The target is a fungal HPt domain-containing protein, possibly just one domain of it: MTTFDQLLDMDDEDDHGFSFSIVSNYFEQAEATFKEMDTALNKGDLSELSRLGHFLKGSSAAIGLSKVKKTCERIQNIGNRQDGEERLTEAEALKRIESLLEQVKEEYAEAEAHLKSIYEEAR

The starting binder is a nanobody, numbered sequentially along its chain: QVQLVESGGGLVQAGGSLTLSCVASGRTFIIYVMGWFRQAPGKEREFVAAIIWISGTTNYADSVKGRFTISRDDAKNTVYLQMNSLKPEETAVYYCAAHALDFNLDGSGPEVYWGQGTQVTVSS

Here is the predicted structure of the unmutated complex.
Amino acid sequence: MTTFDQLLDMDDEDDHGFSFSIVSNYFEQAEATFKEMDTALNKGDLSELSRLGHFLKGSSAAIGLSKVKKTCERIQNIGNRQDGEERLTEAEALKRIESLLEQVKEEYAEAEAHLKSIYEEAR
Amino acid sequence: QVQLVESGGGLVQAGGSLTLSCVASGRTFIIYVMGWFRQAPGKEREFVAAIIWISGTTNYADSVKGRFTISRDDAKNTVYLQMNSLKPEETAVYYCAAHALDFNLDGSGPEVYWGQGTQVTVSS
């Protein structure tokens, strides 16, 4: 049973209105966070990128989106100029985050489509 | 940790109205969603209503649409449930729930918190 299935089980079997509200709020937060990441990237603000990565990592974990969570964790760490044991320059970190931001938006789009299809089927 | 306290329950005649309140409290936290569930004796807990905190978007169980209204007061961290045209079968303990992030806990993200419940009894 996935983390997401555990959210569904929290609700009434016939009406998933609370978990749907949680997921709907996550979609709004994630899309706003991606816009903030775009702004931070354009400003070269690694510290802000790290904070935003950390925030979305936690939110994504809470609803079981493991791909999005893992990519956000890399963004968080690279925003602190660390990638594994490698210490990065500012320019290297920004370039890697640019690539990871594209990746996480694609992962998010897949997850969003999947989650929306689940709630349409359950309705 | 975030704590939820319900109030406003009581005895009301069928067709009557009642307003429930739930206050979220704690040191530093963010509310994402608040809502209400209810549990009648011998039955499973069921969803009643929810509100997404920042947007104000609401969701209702089909059985209460048009009779119940969920709202919030952002400044007081309080959610309300206005219940009109109450039916005897709506006798239950009503529970407040919140999906919230508590910055003071060593956790990985937002969690769901529950209140202790408030009794609503609808007499015929």

Every structure and every effect on binding described here is a computer prediction, not a measurement.

The first mutant swaps the binder's tyrosine 32 to phenylalanine, and the result for predicted binding is a tie with the starting design. Tyr32, in the CDR1 loop, only grazes the target's Asn25, Gln29 and Phe55, and phenylalanine still brushes the first two. The hydroxyl seems to contribute little in this pose. The starting design remains the incumbent, the one to beat.

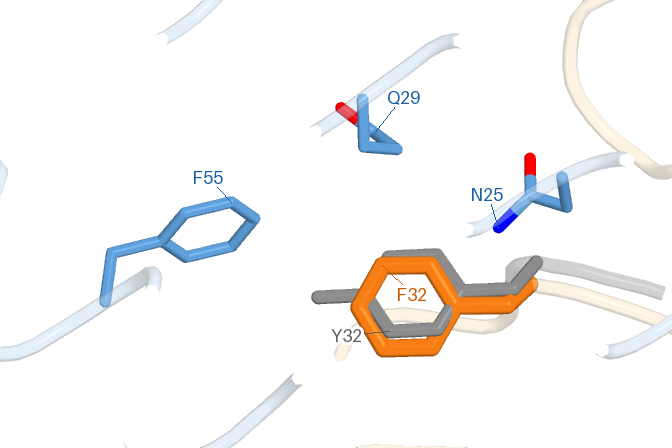
Tyrosine 32 to phenylalanine, with the old side chain in gray, the new one in orange, and target residues Asn25, Gln29 and Phe55 in blue. In every panel, a dashed line is a polar contact in that particular model; only those that persist from model to model count as bonds in the text.

Tyrosine 32 to valine plus proline 110 to arginine is a mutant to drop, as it is predicted to bind worse. Pro110, in CDR3, rests against the target's Ala62, so a compact, rigid contact residue gives way to a long, charged one. The mutant cannot be placed reliably on the target, which leaves its new contacts unknown.

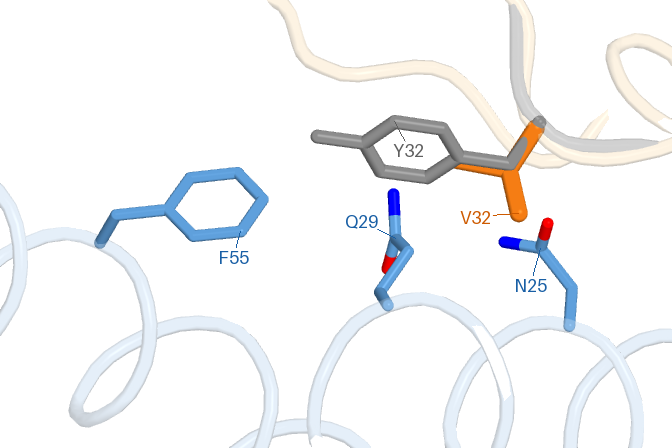
Tyrosine 32 to valine, overlaid on the incumbent's pose near target residues Asn25, Gln29 and Phe55.

With tyrosine 32 to proline, alanine 97 to tyrosine and serine 108 to leucine, predicted binding weakens. In the incumbent, Ala97 sits against the target's Phe18 and Ser108 skims its Gly58. Tyrosine might crowd Phe18, and proline might bend CDR1, but there is no trustworthy structure of the complex to check either idea.

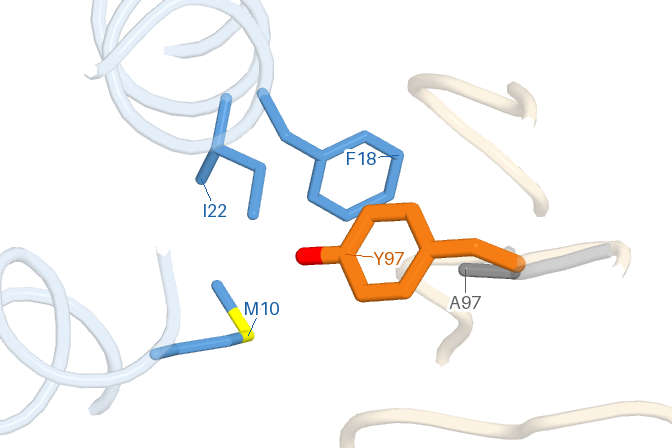
Alanine 97 to tyrosine, overlaid on the incumbent's pose near target residues Met10, Phe18 and Ile22.

The next mutant combines isoleucine 52 to arginine, phenylalanine 103 to glutamine and asparagine 104 to aspartate, and the result is a gain in predicted binding. Ile52, in CDR2, lay against the target's Ser21 and Asn25. Arginine reaches further along that helix, contacting Ser24 and Asn25, hydrogen bonding to the Ser24 backbone and forming a salt bridge with Glu28.

The binder's framework adjusts too: Phe37 meets target Asp11, Arg45 bonds to the backbone of target Met10, and Phe47 trades its contact with target Asp15 for a backbone hydrogen bond to Asp12. Positions 103 and 104 make no lasting contact before or after, so arginine is the likeliest contributor, though this mutant does not isolate it. All three swaps carry forward.

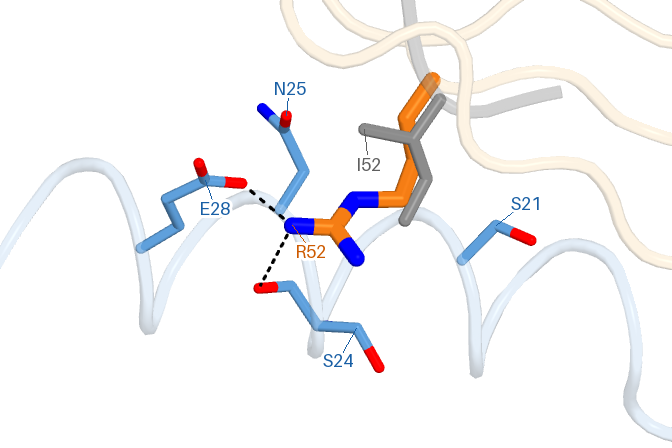
Isoleucine 52 to arginine, beside target residues Ser21, Ser24, Asn25 and Glu28.

Tyrosine 32 to histidine, valine 33 to phenylalanine and glycine 109 to alanine make a mutant to discard, with far weaker predicted binding. The incumbent's Val33 nestles against target Phe18, Ser21 and Ile22, while Tyr32 now leans on target Gln29 and Gly109 grazes Gly58. A phenyl ring may be too large for valine's space, but the mutant has no dependable pose to show it.

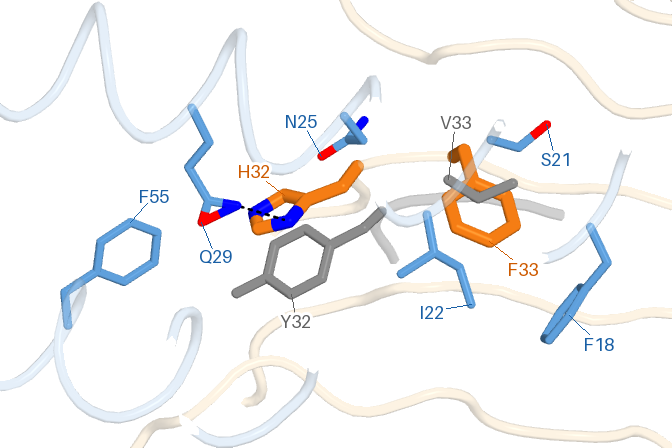
Valine 33 to phenylalanine and tyrosine 32 to histidine, with target residues including Phe18, Ile22 and Gln29.

With valine 33 to proline and asparagine 59 to methionine, predicted binding falls sharply. No clear binding arrangement emerges. Methionine cannot replace the hydrogen bond from Asn59 to the backbone of target Gly17, and proline could distort the stretch that holds residue 33 against target Phe18. Either might explain the loss.

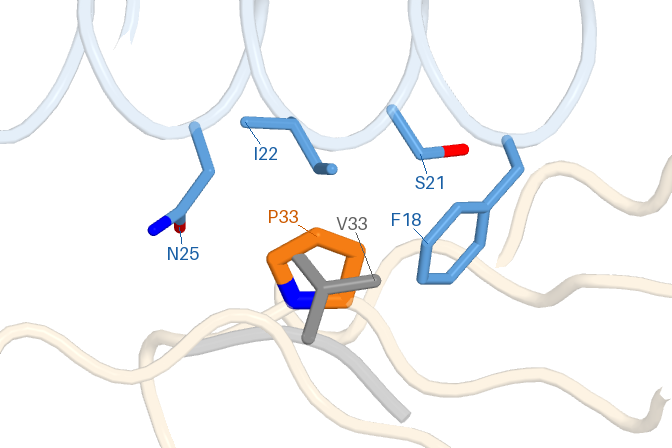
Valine 33 to proline, facing target residues Phe18, Ser21, Ile22 and Asn25.

For valine 33 to aspartate with glycine 35 to phenylalanine, the computed result is a large loss of binding. Aspartate would bring a charge up to the target's greasy Phe18 and Ile22, and phenylalanine adds a ring where tiny Gly35 just reaches Phe18. Buried charge and crowding are plausible causes, although the mutant's position on the target is uncertain.

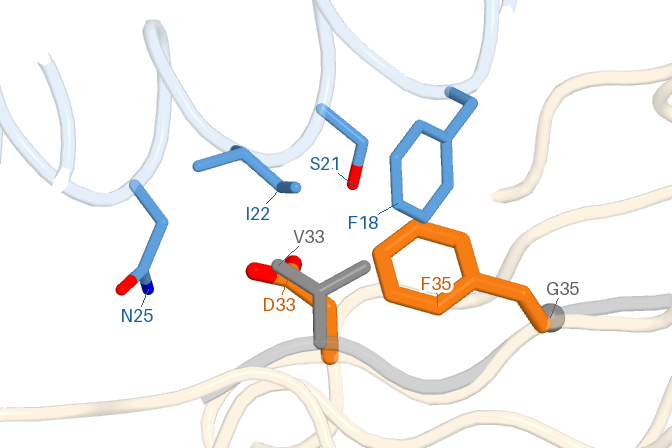
Valine 33 to aspartate and glycine 35 to phenylalanine, near target residues Phe18, Ser21, Ile22 and Asn25.

Alanine 98 to leucine with proline 110 to leucine is one to drop, since it is expected to bind worse. Residue 98 only brushes target Phe18 in either form. Pro110 contacted target Ser59 and Ala62, whereas leucine keeps only Ala62. That lost contact, or the loss of proline's stiffness, may matter, as may the extra bulk at 98.

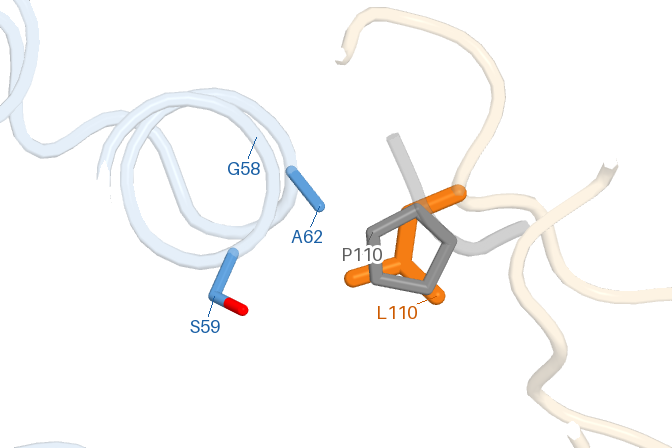
Proline 110 to leucine, alongside target residues Gly58, Ser59 and Ala62.

With glutamate 111 to asparagine, predicted binding improves. Glu111 had no stable partner on the target, but the shorter, neutral asparagine settles against its Ala62. The binder's Tyr32 now also lies against target Ser59 and Ala62 and hydrogen bonds to the Ser59 backbone. These gains apparently outweigh two lost packing contacts, Phe47 with target Asp12 and Pro110 with Ala62. One CDR3 swap seems to help seat CDR1 as well, and it joins the incumbent.

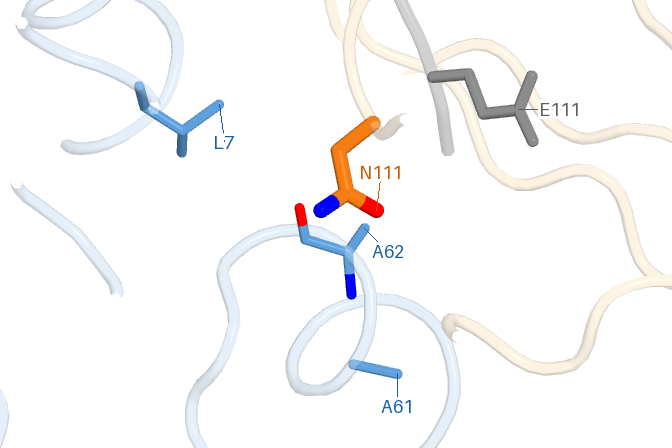
Glutamate 111 to asparagine, near target residues Leu7, Ala61 and Ala62.

Next come arginine 52 to histidine, leucine 101 to isoleucine and aspartate 106 to tyrosine, and the result is a steep loss in predicted binding. Histidine contacts target Ser21, Ser24 and Asn25 and bonds to the Ser21 backbone, but offers Glu28 a hydrogen bond in place of a salt bridge. Residue 101 loses target Gly58, and 106 its faint touch on target Lys69. Although Pro110 picks up target Ala61 and Ala62, Tyr32's bond to Ser59 and Asn111's contact with Ala62 disappear. No single swap can take the blame.

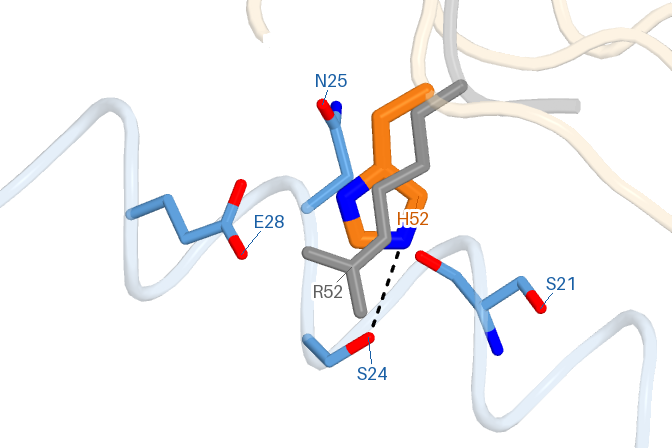
Arginine 52 to histidine, beside target residues Ser21, Ser24, Asn25 and Glu28.

Tyrosine 32 to leucine, asparagine 59 to leucine and aspartate 106 to serine give a reject, predicted to bind far worse. In the incumbent, Tyr32 hydrogen bonds to the target backbone at Gly58 and Ser59, and Asn59 to target Gly17 and Ser21, while Asp106 is peripheral. Leucine side chains can make none of those bonds, a likely cost, though the mutant's own contacts cannot be read with confidence.

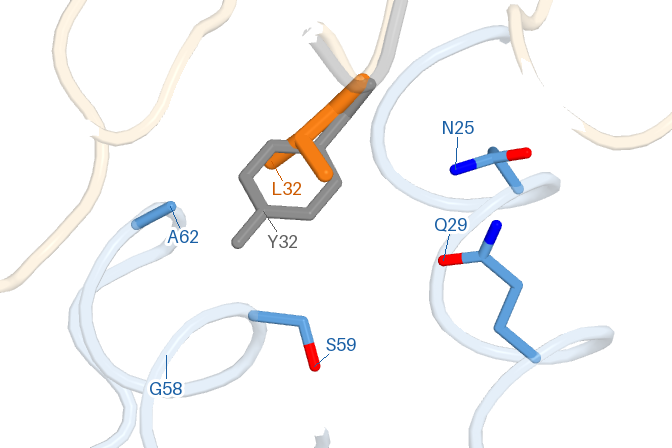
Tyrosine 32 to leucine, overlaid on the incumbent's pose with target residues including Gly58, Ser59 and Ala62.

With arginine 52 to serine and isoleucine 54 to leucine, predicted binding holds steady. Serine keeps only the contact with target Asn25, and Phe47 loses its backbone bond to target Asp12. Leucine grazes target Gln29 just as isoleucine did. The contacts do not explain the tie, but it suggests that the salt bridge to Glu28 is dispensable. The incumbent stays.

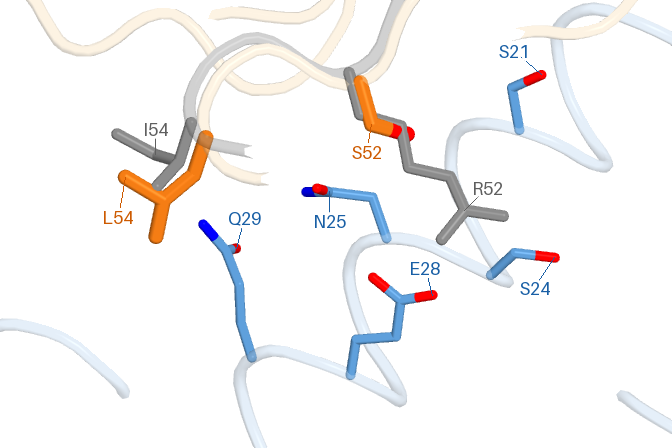
Arginine 52 to serine and isoleucine 54 to leucine, with target residues including Asn25, Glu28 and Gln29.

For histidine 99 to tyrosine with asparagine 111 to leucine, predicted binding comes out far below the incumbent's. His99 touched target Ile22 and Ala62 and hydrogen bonded to the Ala62 backbone; tyrosine lies against Phe18 and Ile22 instead. Leu111 finds no lasting contact, and Tyr32 lets go of target Ser59 and Ala62. New contacts from Phe47 to target Asp15 and Arg52 to target Ser21 appear to be poor compensation.

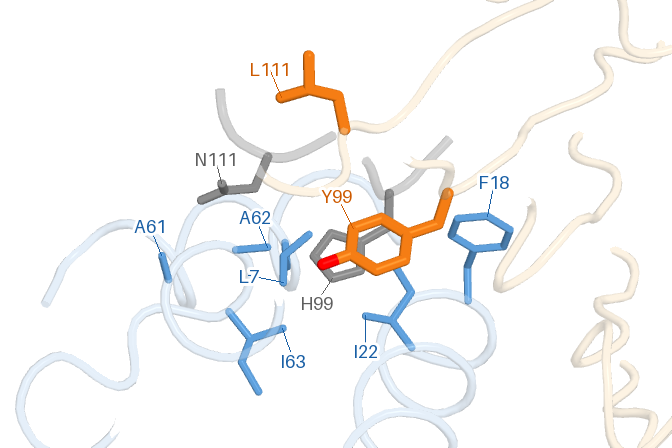
Histidine 99 to tyrosine and asparagine 111 to leucine, with target residues including Phe18, Ile22 and Ala62.

Leucine 101 to tyrosine plus glycine 107 to phenylalanine is a mutant to set aside, with much weaker modelled binding. Leu101 rests on target Gly58, and Gly107 skims target Ala61. Aromatic rings may not fit here, or CDR3 may need glycine's flexibility. Without a reliable pose, both remain guesses.

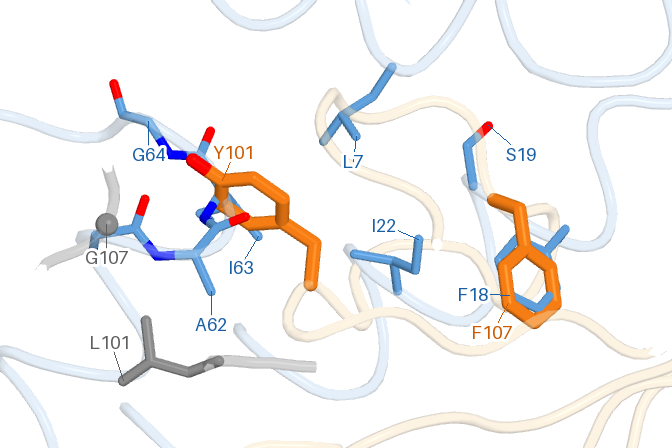
Leucine 101 to tyrosine and glycine 107 to phenylalanine, with target residues including Phe18, Ala61 and Ala62.

With asparagine 111 to lysine, predicted binding weakens greatly. Lysine loses the contact with target Ala62, and Tyr32 again parts from target Ser59 and Ala62, even as Pro110 regains Ala62. Glutamate, leucine and lysine have all failed to make a steady contact from position 111, which suggests that it suits a side chain that is short, neutral and polar.

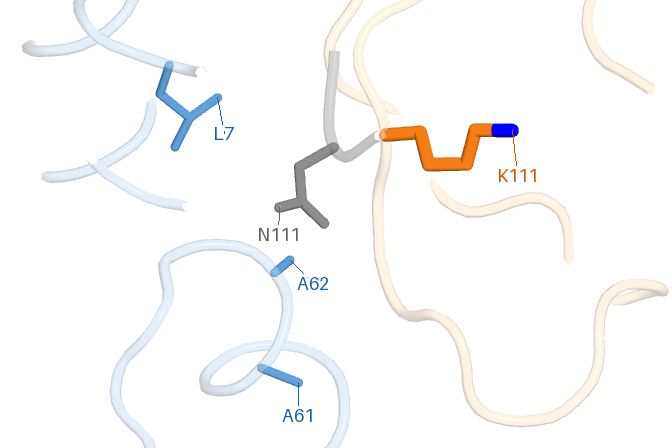
Asparagine 111 to lysine, near target residues Leu7, Ala61 and Ala62.

Isoleucine 54 to serine is paired with leucine 105 to aspartate, and the result is a predicted gain in binding over the incumbent. Where Ile54 merely brushed target Gln29, serine hydrogen bonds to it. Residue 105 has no steady contact either way, though aspartate may suit a position facing water. Elsewhere, Phe47 packs against target Asp12 again, and Pro110 meets target Gln6 and Leu7. The new bond is an attractive explanation, but the swaps are not tested separately, and both are kept.

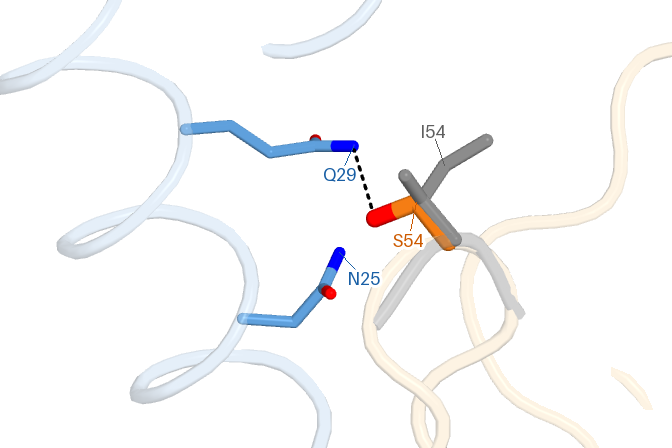
Isoleucine 54 to serine, next to target residues Asn25 and Gln29.

Arginine 52 to isoleucine, a return to the starting residue, is a swap to drop: predicted binding is far worse. Isoleucine retains target Asn25 but loses Ser24 and the Glu28 salt bridge, and the binder's Val33 slips off Asn25. This isolates arginine's advantage over isoleucine. Since serine was tolerated alongside Leu54, the trouble may be a greasy, branched side chain on a polar surface as much as the missing charge.

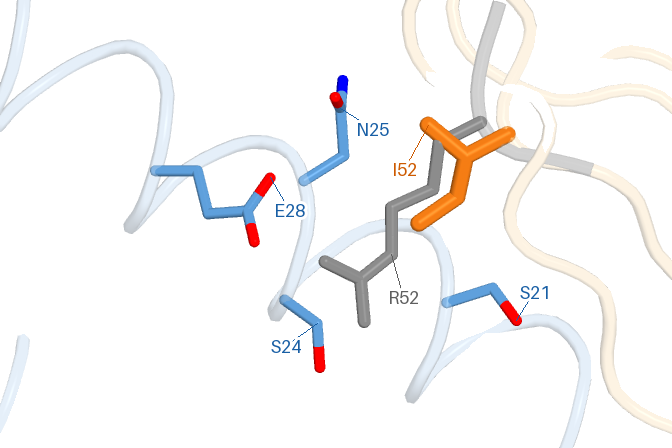
Arginine 52 to isoleucine, beside target residues Ser21, Ser24, Asn25 and Glu28.

The best design overall carries Arg52, Ser54, Gln103, Asp104, Asp105 and Asn111. Its interface is modelled with confidence, and it is predicted to bind far better than the start.

Its sequence is: QVQLVESGGGLVQAGGSLTLSCVASGRTFIIYVMGWFRQAPGKEREFVAAIRWSSGTTNYADSVKGRFTISRDDAKNTVYLQMNSLKPEETAVYYCAAHALDQDDDGSGPNVYWGQGTQVTVSS

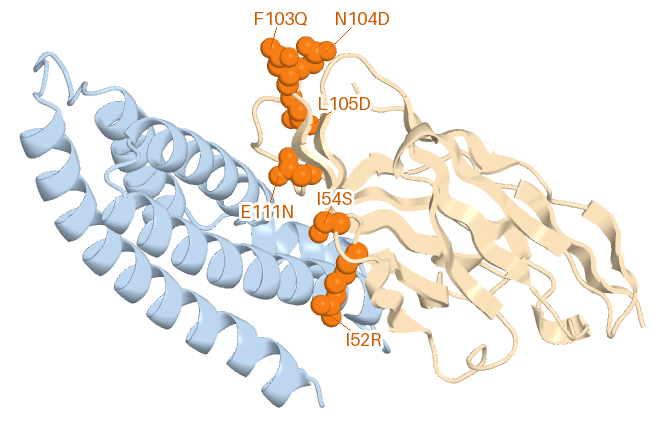
The whole final complex, with the target in pale blue, the binder in pale orange and the side chains that differ from the start as orange spheres.

The predictions favor a binder that surrounds the target's Phe18 with a snug nonpolar cup, made here of small side chains at Val33, Ala50, Ala97 and Val112 and the framework rings of Phe37 and Phe47. Mutants that put bulk at 33, 35 or 97, or proline or a charge at 33, all fare worse, although each carries other swaps.

Around that core, they favor polar partners. The binder's Asn59 bonds to target Gly17 and Ser21, Arg52 pairs with target Glu28, and Ser54 bonds to target Gln29. Serine appears tolerable at 52, while isoleucine is best avoided.

At the target's Gly58 to Ala62 stretch, the preferred design hydrogen bonds to the backbone through Tyr32, His99 and Asn111, with Leu101 packed alongside. Tyr32's hydroxyl looks expendable at first, but that test comes before the residue bonds to Ser59. The clearest preference here is for a small, neutral amide at 111 over a long side chain of either charge.